# Minibinder variants against CyaY

The target was the iron-sulfur cluster assembly protein CyaY from Spongiibacteraceae.

Target sequence: MNDVEFNDNIDDLFATIEDAVDELDADVDCEISGGVLTLQCPDGSALIFSRQTATRELWLAARSGGFHYVWQNDEWYCARTEQTLADMLTEISREQIGEALQLN

Starting binder: SKKEIVQMYYSKLEVLLKKVKRSKLDPKLRQGLVDIIELALENIEEVKDDVNSPILSQAIYENALVAMREETKKFKEEQAANQ

Predicted complex (target, then binder):
Amino acid sequence: MNDVEFNDNIDDLFATIEDAVDELDADVDCEISGGVLTLQCPDGSALIFSRQTATRELWLAARSGGFHYVWQNDEWYCARTEQTLADMLTEISREQIGEALQLN
Amino acid sequence: SKKEIVQMYYSKLEVLLKKVKRSKLDPKLRQGLVDIIELALENIEEVKDDVNSPILSQAIYENALVAMREETKKFKEEQAANQ
């Protein structure tokens, strides 16, 4: 996967996250700036998605820690947790937002 | 500068770690707080050279504070339920 494909997949992901946040009942602010998407969660924590173009990874900072995802099999995958981003985010958002943020 | 901001948040976590390690908290709670802070320090090291490192370092620091507050709250609730 080249840099253009990586950035396109990240841009698609960020658009998907924005749309998913708009569907939430909870008060979550979403901001994209400088290659970073930030969700301000009701408990005062944040969910931060940072593109890492040099390594072609997506980094997620959550209350529970940091996670690195690579694009494989048409999904973002974290080898350390053996979970996709979609599955992990569903769990994390229940904790930090109070409802599941589902990527479609 | 980017390095100064990153170092500031890293140093804040180091100070906090020392305070927790010296505390007279219950050993279980103390260890939970130590684990949270040490993970945050590791995460800042992972992103320190990123172009967005100041924003990421600040978020890692603030998330660690929230995690510590929640860990303390959970511990106190468990203690109350056992009484």
């Amino acid at each position: 996967m080249n840099d253009v494909e990586f950035n396109d997949n990240i841009d698609d992901l960020f658009a998907t996250i924005e749309d998913a946040v708009d569907e939430l009942d909870a008060d979550v602010d979403c901001e994209i700036s400088g290659g970073v998407l930030t969700l301000q969660c009701p408990d005062g924590s944040a969910l931060i998605f940072s593109r890492q173009t040099a390594t072609r990874e997506l980094w997620l900072a959550a209350r529970s820690g940091g996670f690195h995802y690579v694009w494989q099999n048409d999904e973002w995958y974290c080898a350390r947790t053996e979970q996709t981003l979609a599955d992990m985010l569903t769990e994390i958002s229940r904790e930090q937002i109070g409802e599941a943020l589902q990527l479609n | 500068s980017k390095k100064e901001i990153v170092q500031m948040y890293y140093s804040k976590l180091e100070v906090l770690l020392k305070k927790v390690k010296r505390s007279k908290l219950d050993p279980k709670l103390r260890q939970g707080l130590v684990d949270i802070i040490e993970l945050a320090l590791e995460n800042i090291e992972e992103v320190k050279d990123d172009v967005n490192s100041p924003i990421l370092s600040q978020a890692i620091y603030e998330n660690a504070l929230v995690a510590m507050r929640e860990e303390t709250k959970k511990f106190k609730e468990e203690q109350a339920a056992n009484q």

All structures and binding outcomes here were predicted computationally, and none was measured in an assay.

## Round 1: E62N

E62, on the binder's helix 3, had no steady target contact. The prediction for E62N versus the starting design: better, making it the incumbent. N62 showed no lasting contact either, so the contacts did not explain the gain.

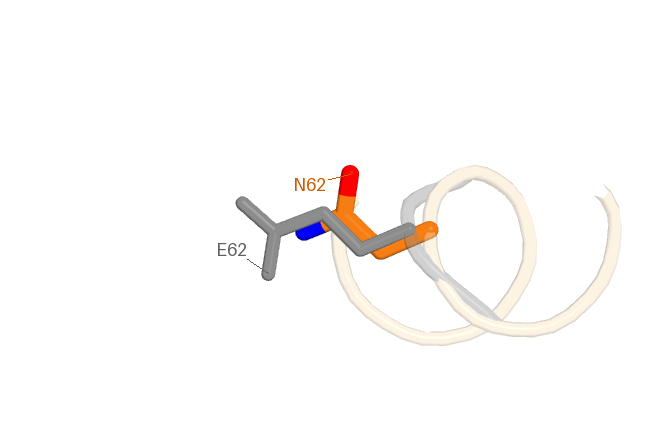
E62N, with the old side chain gray and the new one orange; target residues, blue in close-ups, are too distant to appear. Throughout, dashed lines are the polar contacts of just the one model drawn; a bond that most other predictions lack is treated as absent in the text.

## Round 2: R69Y

R69, on helix 3, hydrogen-bonded to the backbone of target D43. The modelled interface for R69Y was worse than the incumbent's, so R69 stayed. Tyrosine made no steady contact, and binder E70 now sat near the like-charged target D43. Arginine probably supplied both a bond and a useful positive charge.

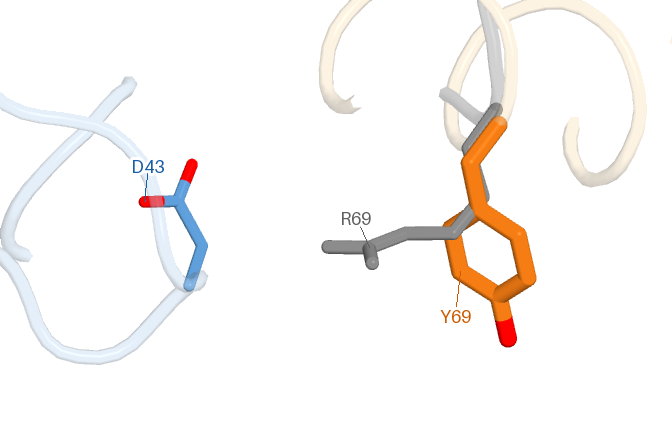
R69Y beside target D43.

## Round 3: N63V

N63, on helix 3, hydrogen-bonded to the backbone of target A46 and A62 and packed against target A62 and R63. The model estimated that N63V greatly diminished binding, and it was dropped. The binder could not be placed confidently, plausibly because valine's side chain cannot form hydrogen bonds.

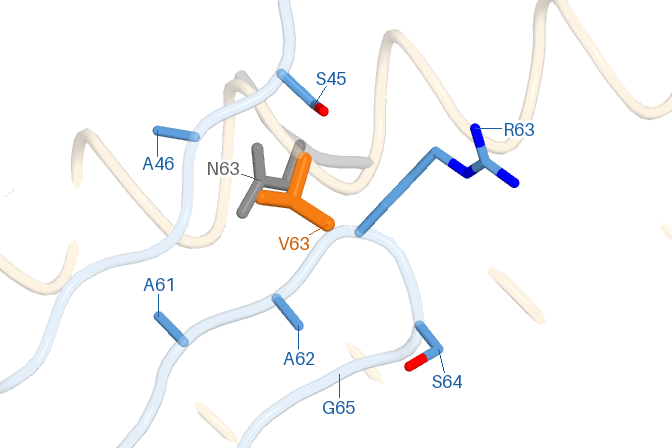
N63V overlaid on the earlier pose, near target A46, A62 and R63.

## Round 4: N63E

N63E replaced the same backbone-binding asparagine with an acid. Predicted result against the incumbent: far worse, and discarded. No reliable pose emerged. Glutamate is longer and lacks asparagine's hydrogen-bond donor, so polarity alone was apparently insufficient.

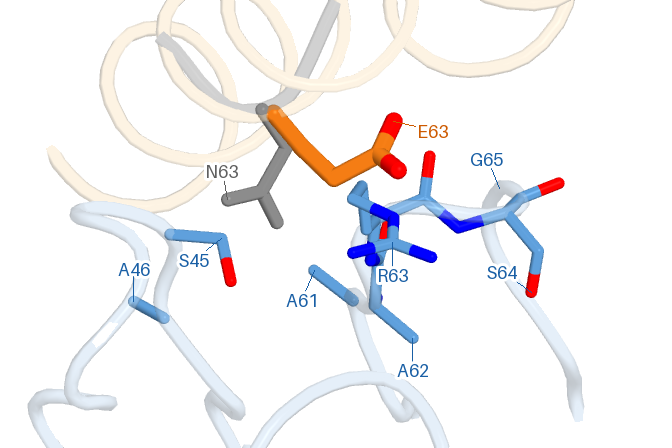
N63E overlaid on the earlier pose, near target A46, A62 and R63.

## Round 5: E46L

E46, on helix 2, lay against target W59 and hydrogen-bonded to target H68. The computed interface for E46L was far poorer than the incumbent's, so E46 remained. The binder's placement became uncertain, suggesting that hydrophobic packing could not replace the bond to histidine.

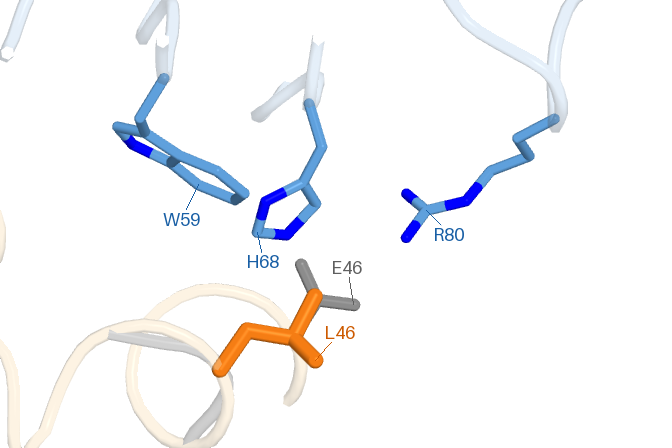
E46L overlaid on the earlier pose, with target W59, H68 and R80.

## Round 6: L39S/V66K

L39, on helix 2, grazed target S64 and G65, while V66, on helix 3, rested against target S45 and R63. The model estimated much weaker binding for L39S/V66K, and neither was kept. There was no dependable pose. Lysine may have fitted poorly in valine's packing site, but serine could also have contributed.

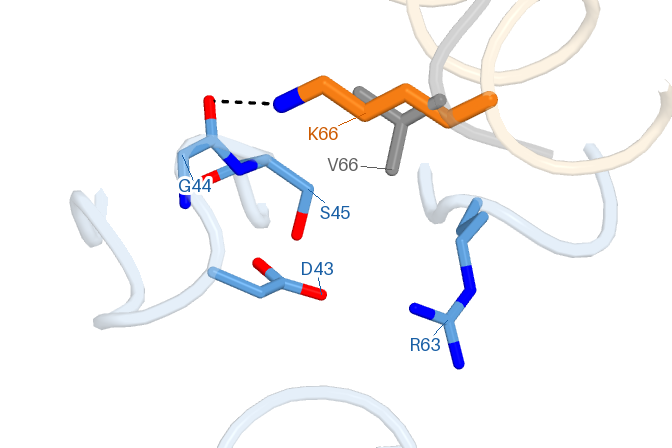
V66K with target D43, G44, S45 and R63.

## Round 7: N43D/I60V

Binder N43, on helix 2, packed against target W59 and hydrogen-bonded to the backbone of target G66. I60, on helix 3, only brushed that tryptophan. The prediction for N43D/I60V versus the incumbent: better, and both were carried forward.

Binder D43 kept the backbone bond, V60 took over the tryptophan packing, and V66 gained contact with the target's own D43. The smaller valine may have seated helix 3 more snugly, though this round could not separate the mutations.

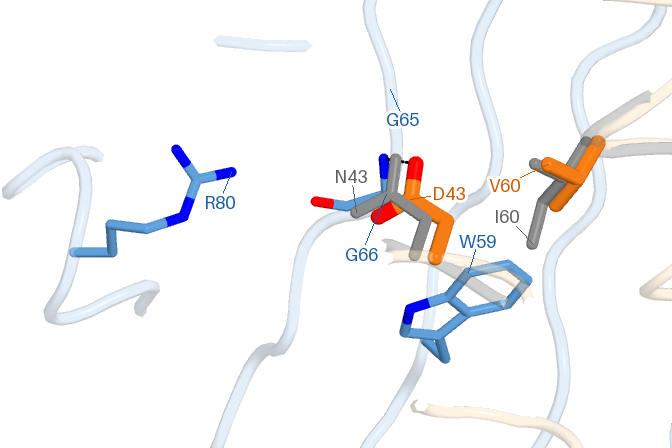
N43D/I60V with target W59, G65, G66 and R80.

## Round 8: N63E/A67L

On helix 3, N63 bonded to the backbone of target A46 and A62, and A67 lightly touched target R63. The predicted interface for N63E/A67L fell far below the incumbent's, and the pair was dropped. No convincing pose was found. N63E alone had done likewise, so A67L offered no evident rescue, and its own effect remained unknown.

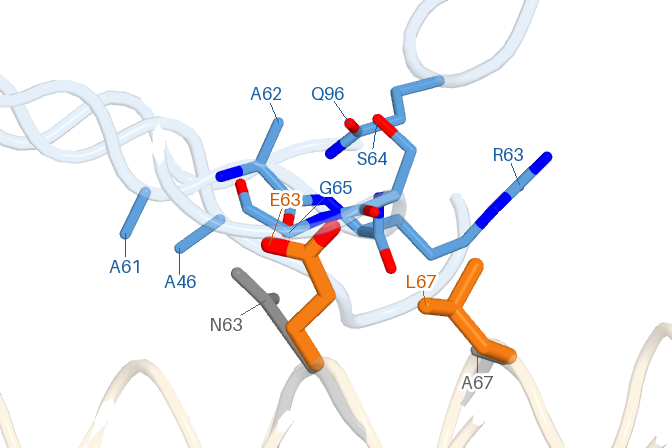
N63E/A67L overlaid on the earlier pose, near target A46, A62, R63 and Q96.

## Round 9: N62Y

In the current incumbent, N62 hydrogen-bonded to the backbone of target G44. The model estimated that N62Y diminished binding, so asparagine stayed. Y62 found no steady partner and V66 lost its contact with target D43, although binder D43 gained packing against target W59. A compact amide probably suited this stretch of backbone better than a bulky ring.

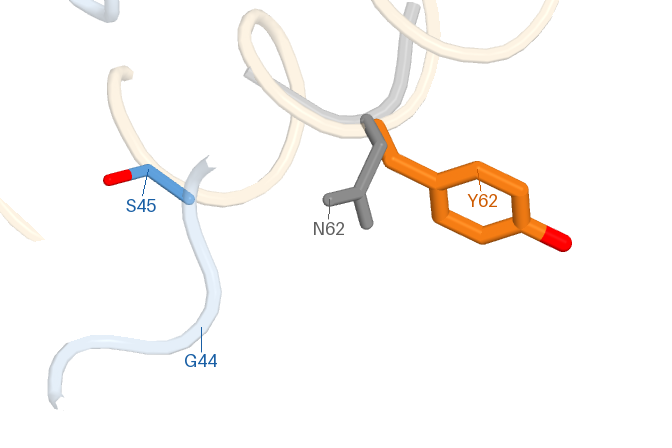
N62Y with target G44 and S45.

## Round 10: S11N

S11, on helix 1, had no regular contact with the target. Computed result for S11N against the incumbent: about equivalent, and not adopted. N11 made none either, consistent with a position outside the interface.

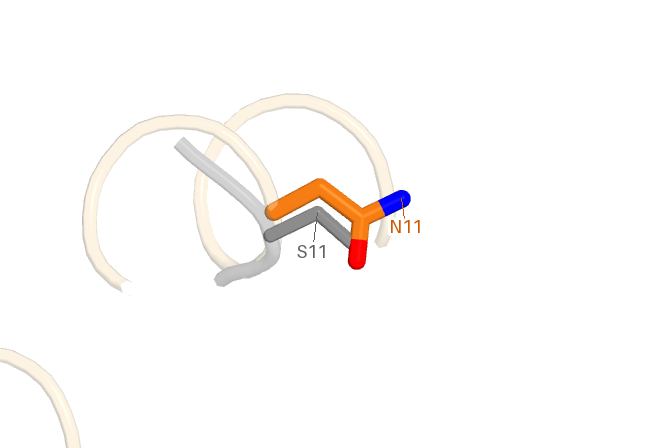
S11N, with no target residue close enough to draw.

## Round 11: L39H/D50N

L39 skimmed target S64 and G65, and D50, in a binder loop, hydrogen-bonded to target Q52. The modelled interface for L39H/D50N was worse, so the incumbent stood. H39 kept the same glancing contacts, while N50 packed against the glutamine without bonding. Losing the charged hydrogen-bond acceptor may have mattered, but neither mutation was tested alone.

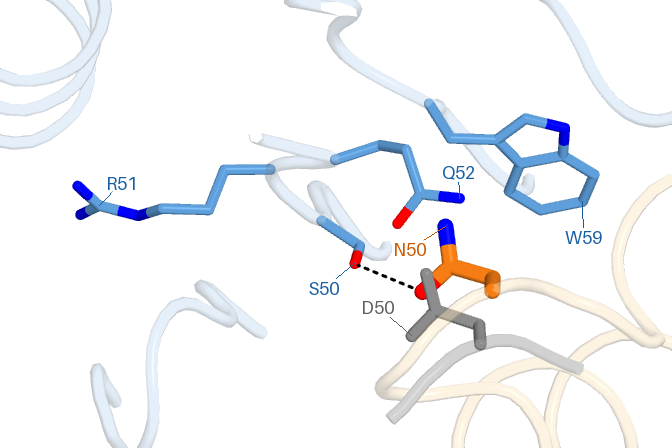
D50N with target S50, R51, Q52 and W59.

## Round 12: L39F

L39F put an aromatic ring where leucine brushed target S64 and G65. The model estimated weaker binding, and leucine was retained. F39 had no steady contact, although binder E70 gained packing against target R63. The rigid, nonpolar ring presumably found little to grip on this glycine-rich stretch.

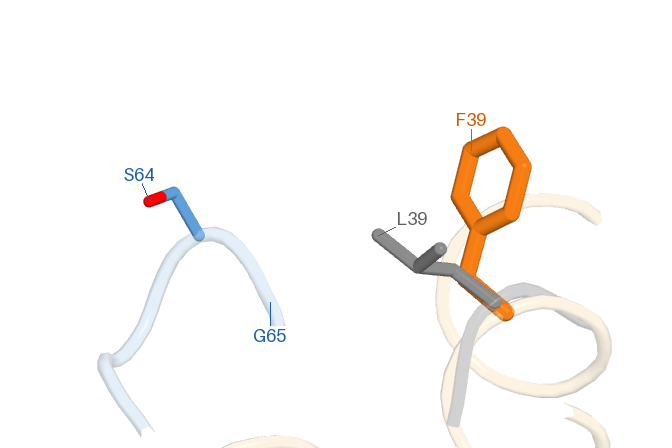
L39F with target S64 and G65.

## Round 13: N63Q

N63Q added one methylene to the side chain that bonded to the backbone of target A46 and A62. The prediction against the incumbent: far worse, and rejected. The model could not settle on a pose. Since glutamine retains the amide, the site seemed to demand asparagine's exact reach as well as its chemistry.

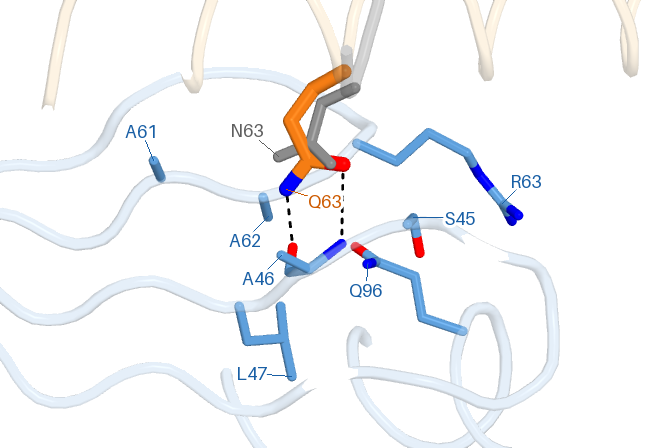
N63Q near target A46, A62 and R63.

## Round 14: D43K

Binder D43 hydrogen-bonded to the backbone of target G66. The computed interface for D43K was much worse than the incumbent's, and it was set aside. No trustworthy pose remained. Lysine is long, positive and unable to accept a side-chain hydrogen bond, any of which might have disrupted this contact.

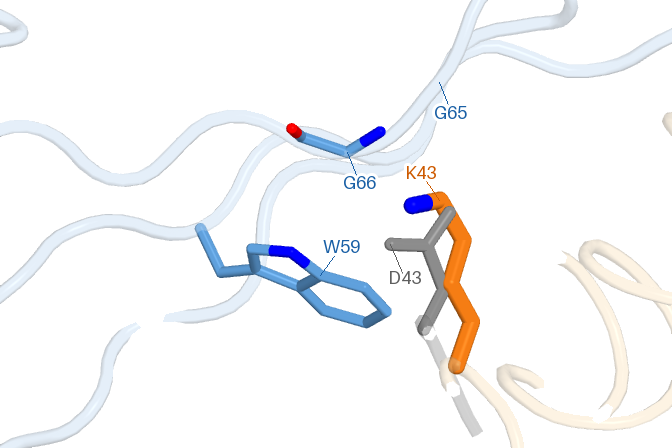
Binder D43K with target W59, G65 and G66.

## Round 15: D43N

D43N restored the starting residue at the binder position bonded to target G66. The model estimated essentially unchanged binding, so the incumbent kept aspartate. N43 preserved the backbone bond, while V66 lost its packing against target D43. The negative charge thus looked dispensable, pointing to I60V as the likely source of the gain in round 7.

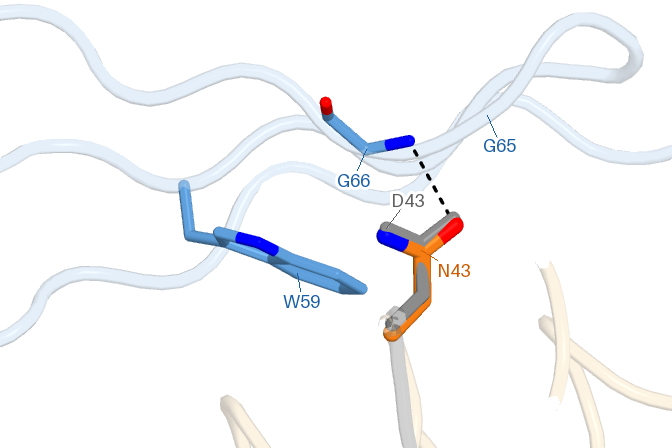
Binder D43N with target W59, G65 and G66.

## Round 16: D43N/V66T

Binder D43 bonded to target G66, and V66 nestled against target D43, G44, S45 and R63. Predicted result for D43N/V66T against the incumbent: far worse, and not kept.

N43 held its bond, but T66 packed only against target S45 and R63, and binder R69 lost its bond to the backbone of target D43. Because D43N alone was neutral, V66T was the likely cause. Threonine resembles valine in shape but swaps a methyl for a hydroxyl, which is probably costly to bury here.

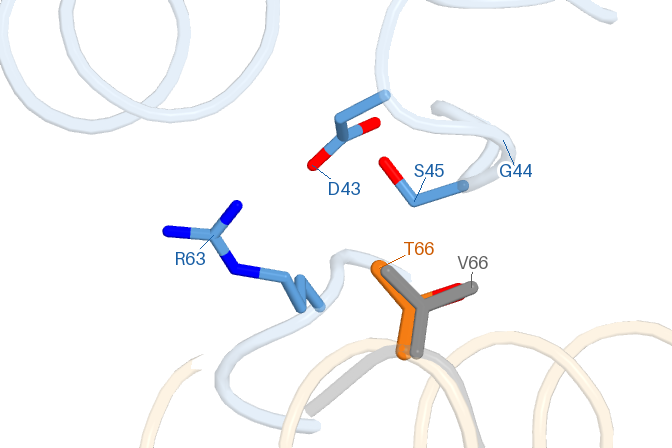
V66T with target D43, G44, S45 and R63.

## Round 17: V60F/N63V

V60 packed against target W59, and N63 bonded to the backbone of target A46 and A62. The modelled interface for V60F/N63V was far worse, leaving the incumbent in place. The binder had no reliable placement. N63V alone had already had that effect, so phenylalanine could not be judged.

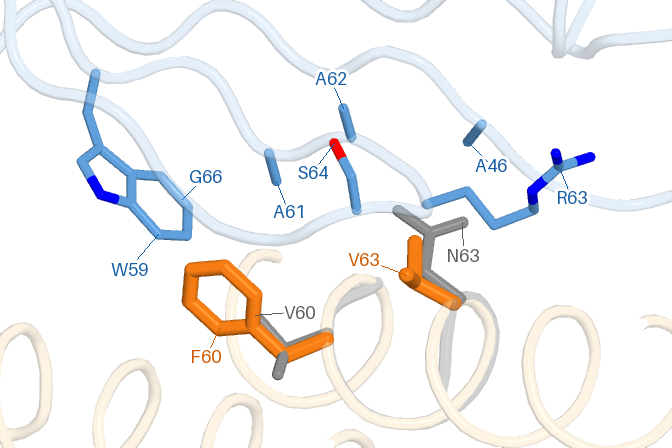
V60F/N63V overlaid on the earlier pose, near target A46, W59, A62 and R63.

## Round 18: A81K

A81, near the end of helix 3, had no steady target contact. The model estimated that A81K left binding about the same, and it was not carried forward. Lysine also found no partner, probably lying too far from the target to matter.

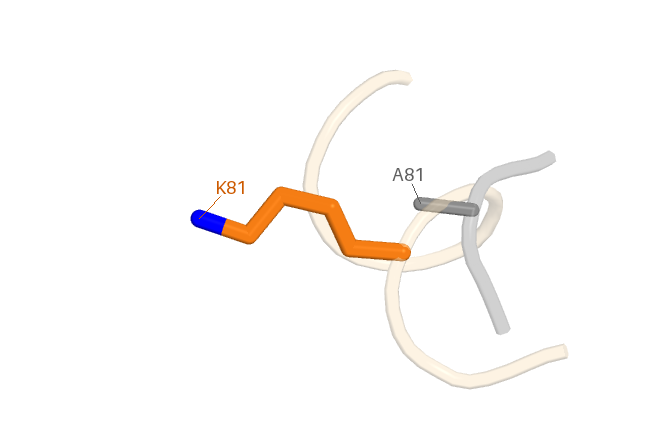
A81K, with no target residue close enough to draw.

## Round 19: L39R

L39 still made only glancing contact with target S64 and G65. The prediction for L39R versus the incumbent: far better, and it was adopted.

R39 packed against target G65 and hydrogen-bonded to the backbone of target G66, while binder E70 gained packing against target R63. That E70 contact had also appeared with L39F, so arginine's reach and hydrogen-bond donors were the likelier explanation. They apparently outweighed the nearby positive charge of target R80.

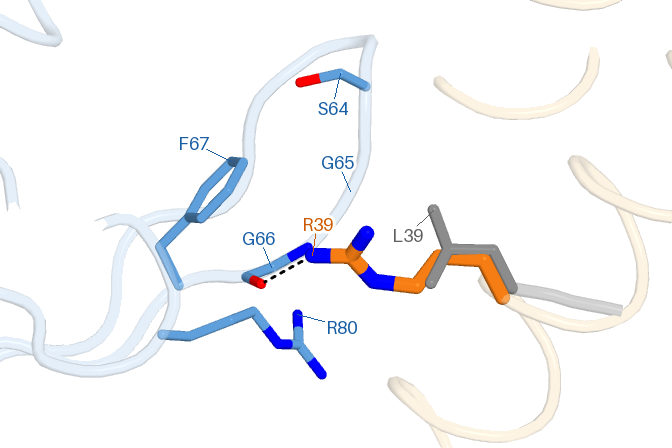
L39R with target S64, G65, G66, F67 and R80.

## The final design and what CyaY wants

The best design carried L39R/N43D/I60V/E62N. It ranked far above the start, with a confidently predicted interface.

Final binder: SKKEIVQMYYSKLEVLLKKVKRSKLDPKLRQGLVDIIERALEDIEEVKDDVNSPILSQAVYNNALVAMREETKKFKEEQAANQ

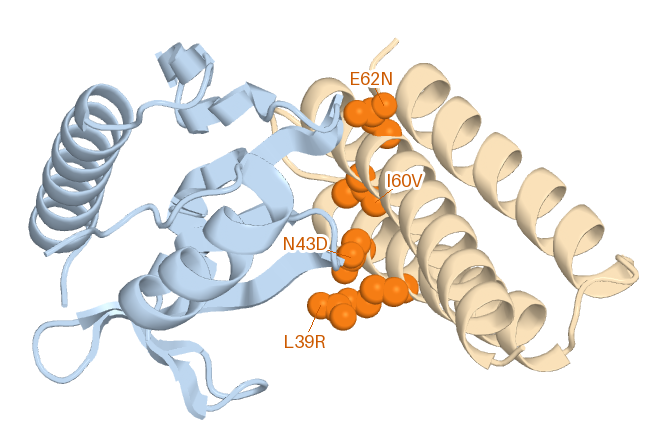
The final complex, with the target pale blue, the binder pale orange and side chains that differ from the start as orange spheres.

The predictions favored side chains that hydrogen-bond to the target's backbone. Binder N63 appeared especially strict, tolerating none of valine, glutamate or glutamine. Target G66 was best served by arginine at binder position 39 and a short aspartate or asparagine at 43. Binder N62 and R69 added backbone bonds to target G44 and D43, respectively. Two further bonds reached target H68 from binder E46, and target Q52 from binder D50.

For packing, the predictions favored compact nonpolar residues: binder V60 against target W59, and binder V66 against target S45 and R63. Binder V47, N52, L56 and A59 also packed against the target's strands but were never varied.

The changes to avoid, by these predictions, were aromatic rings at binder positions 39, 62 and 69, lysine at 43, leucine at 46, replacement of N63, and probably polar side chains at 66.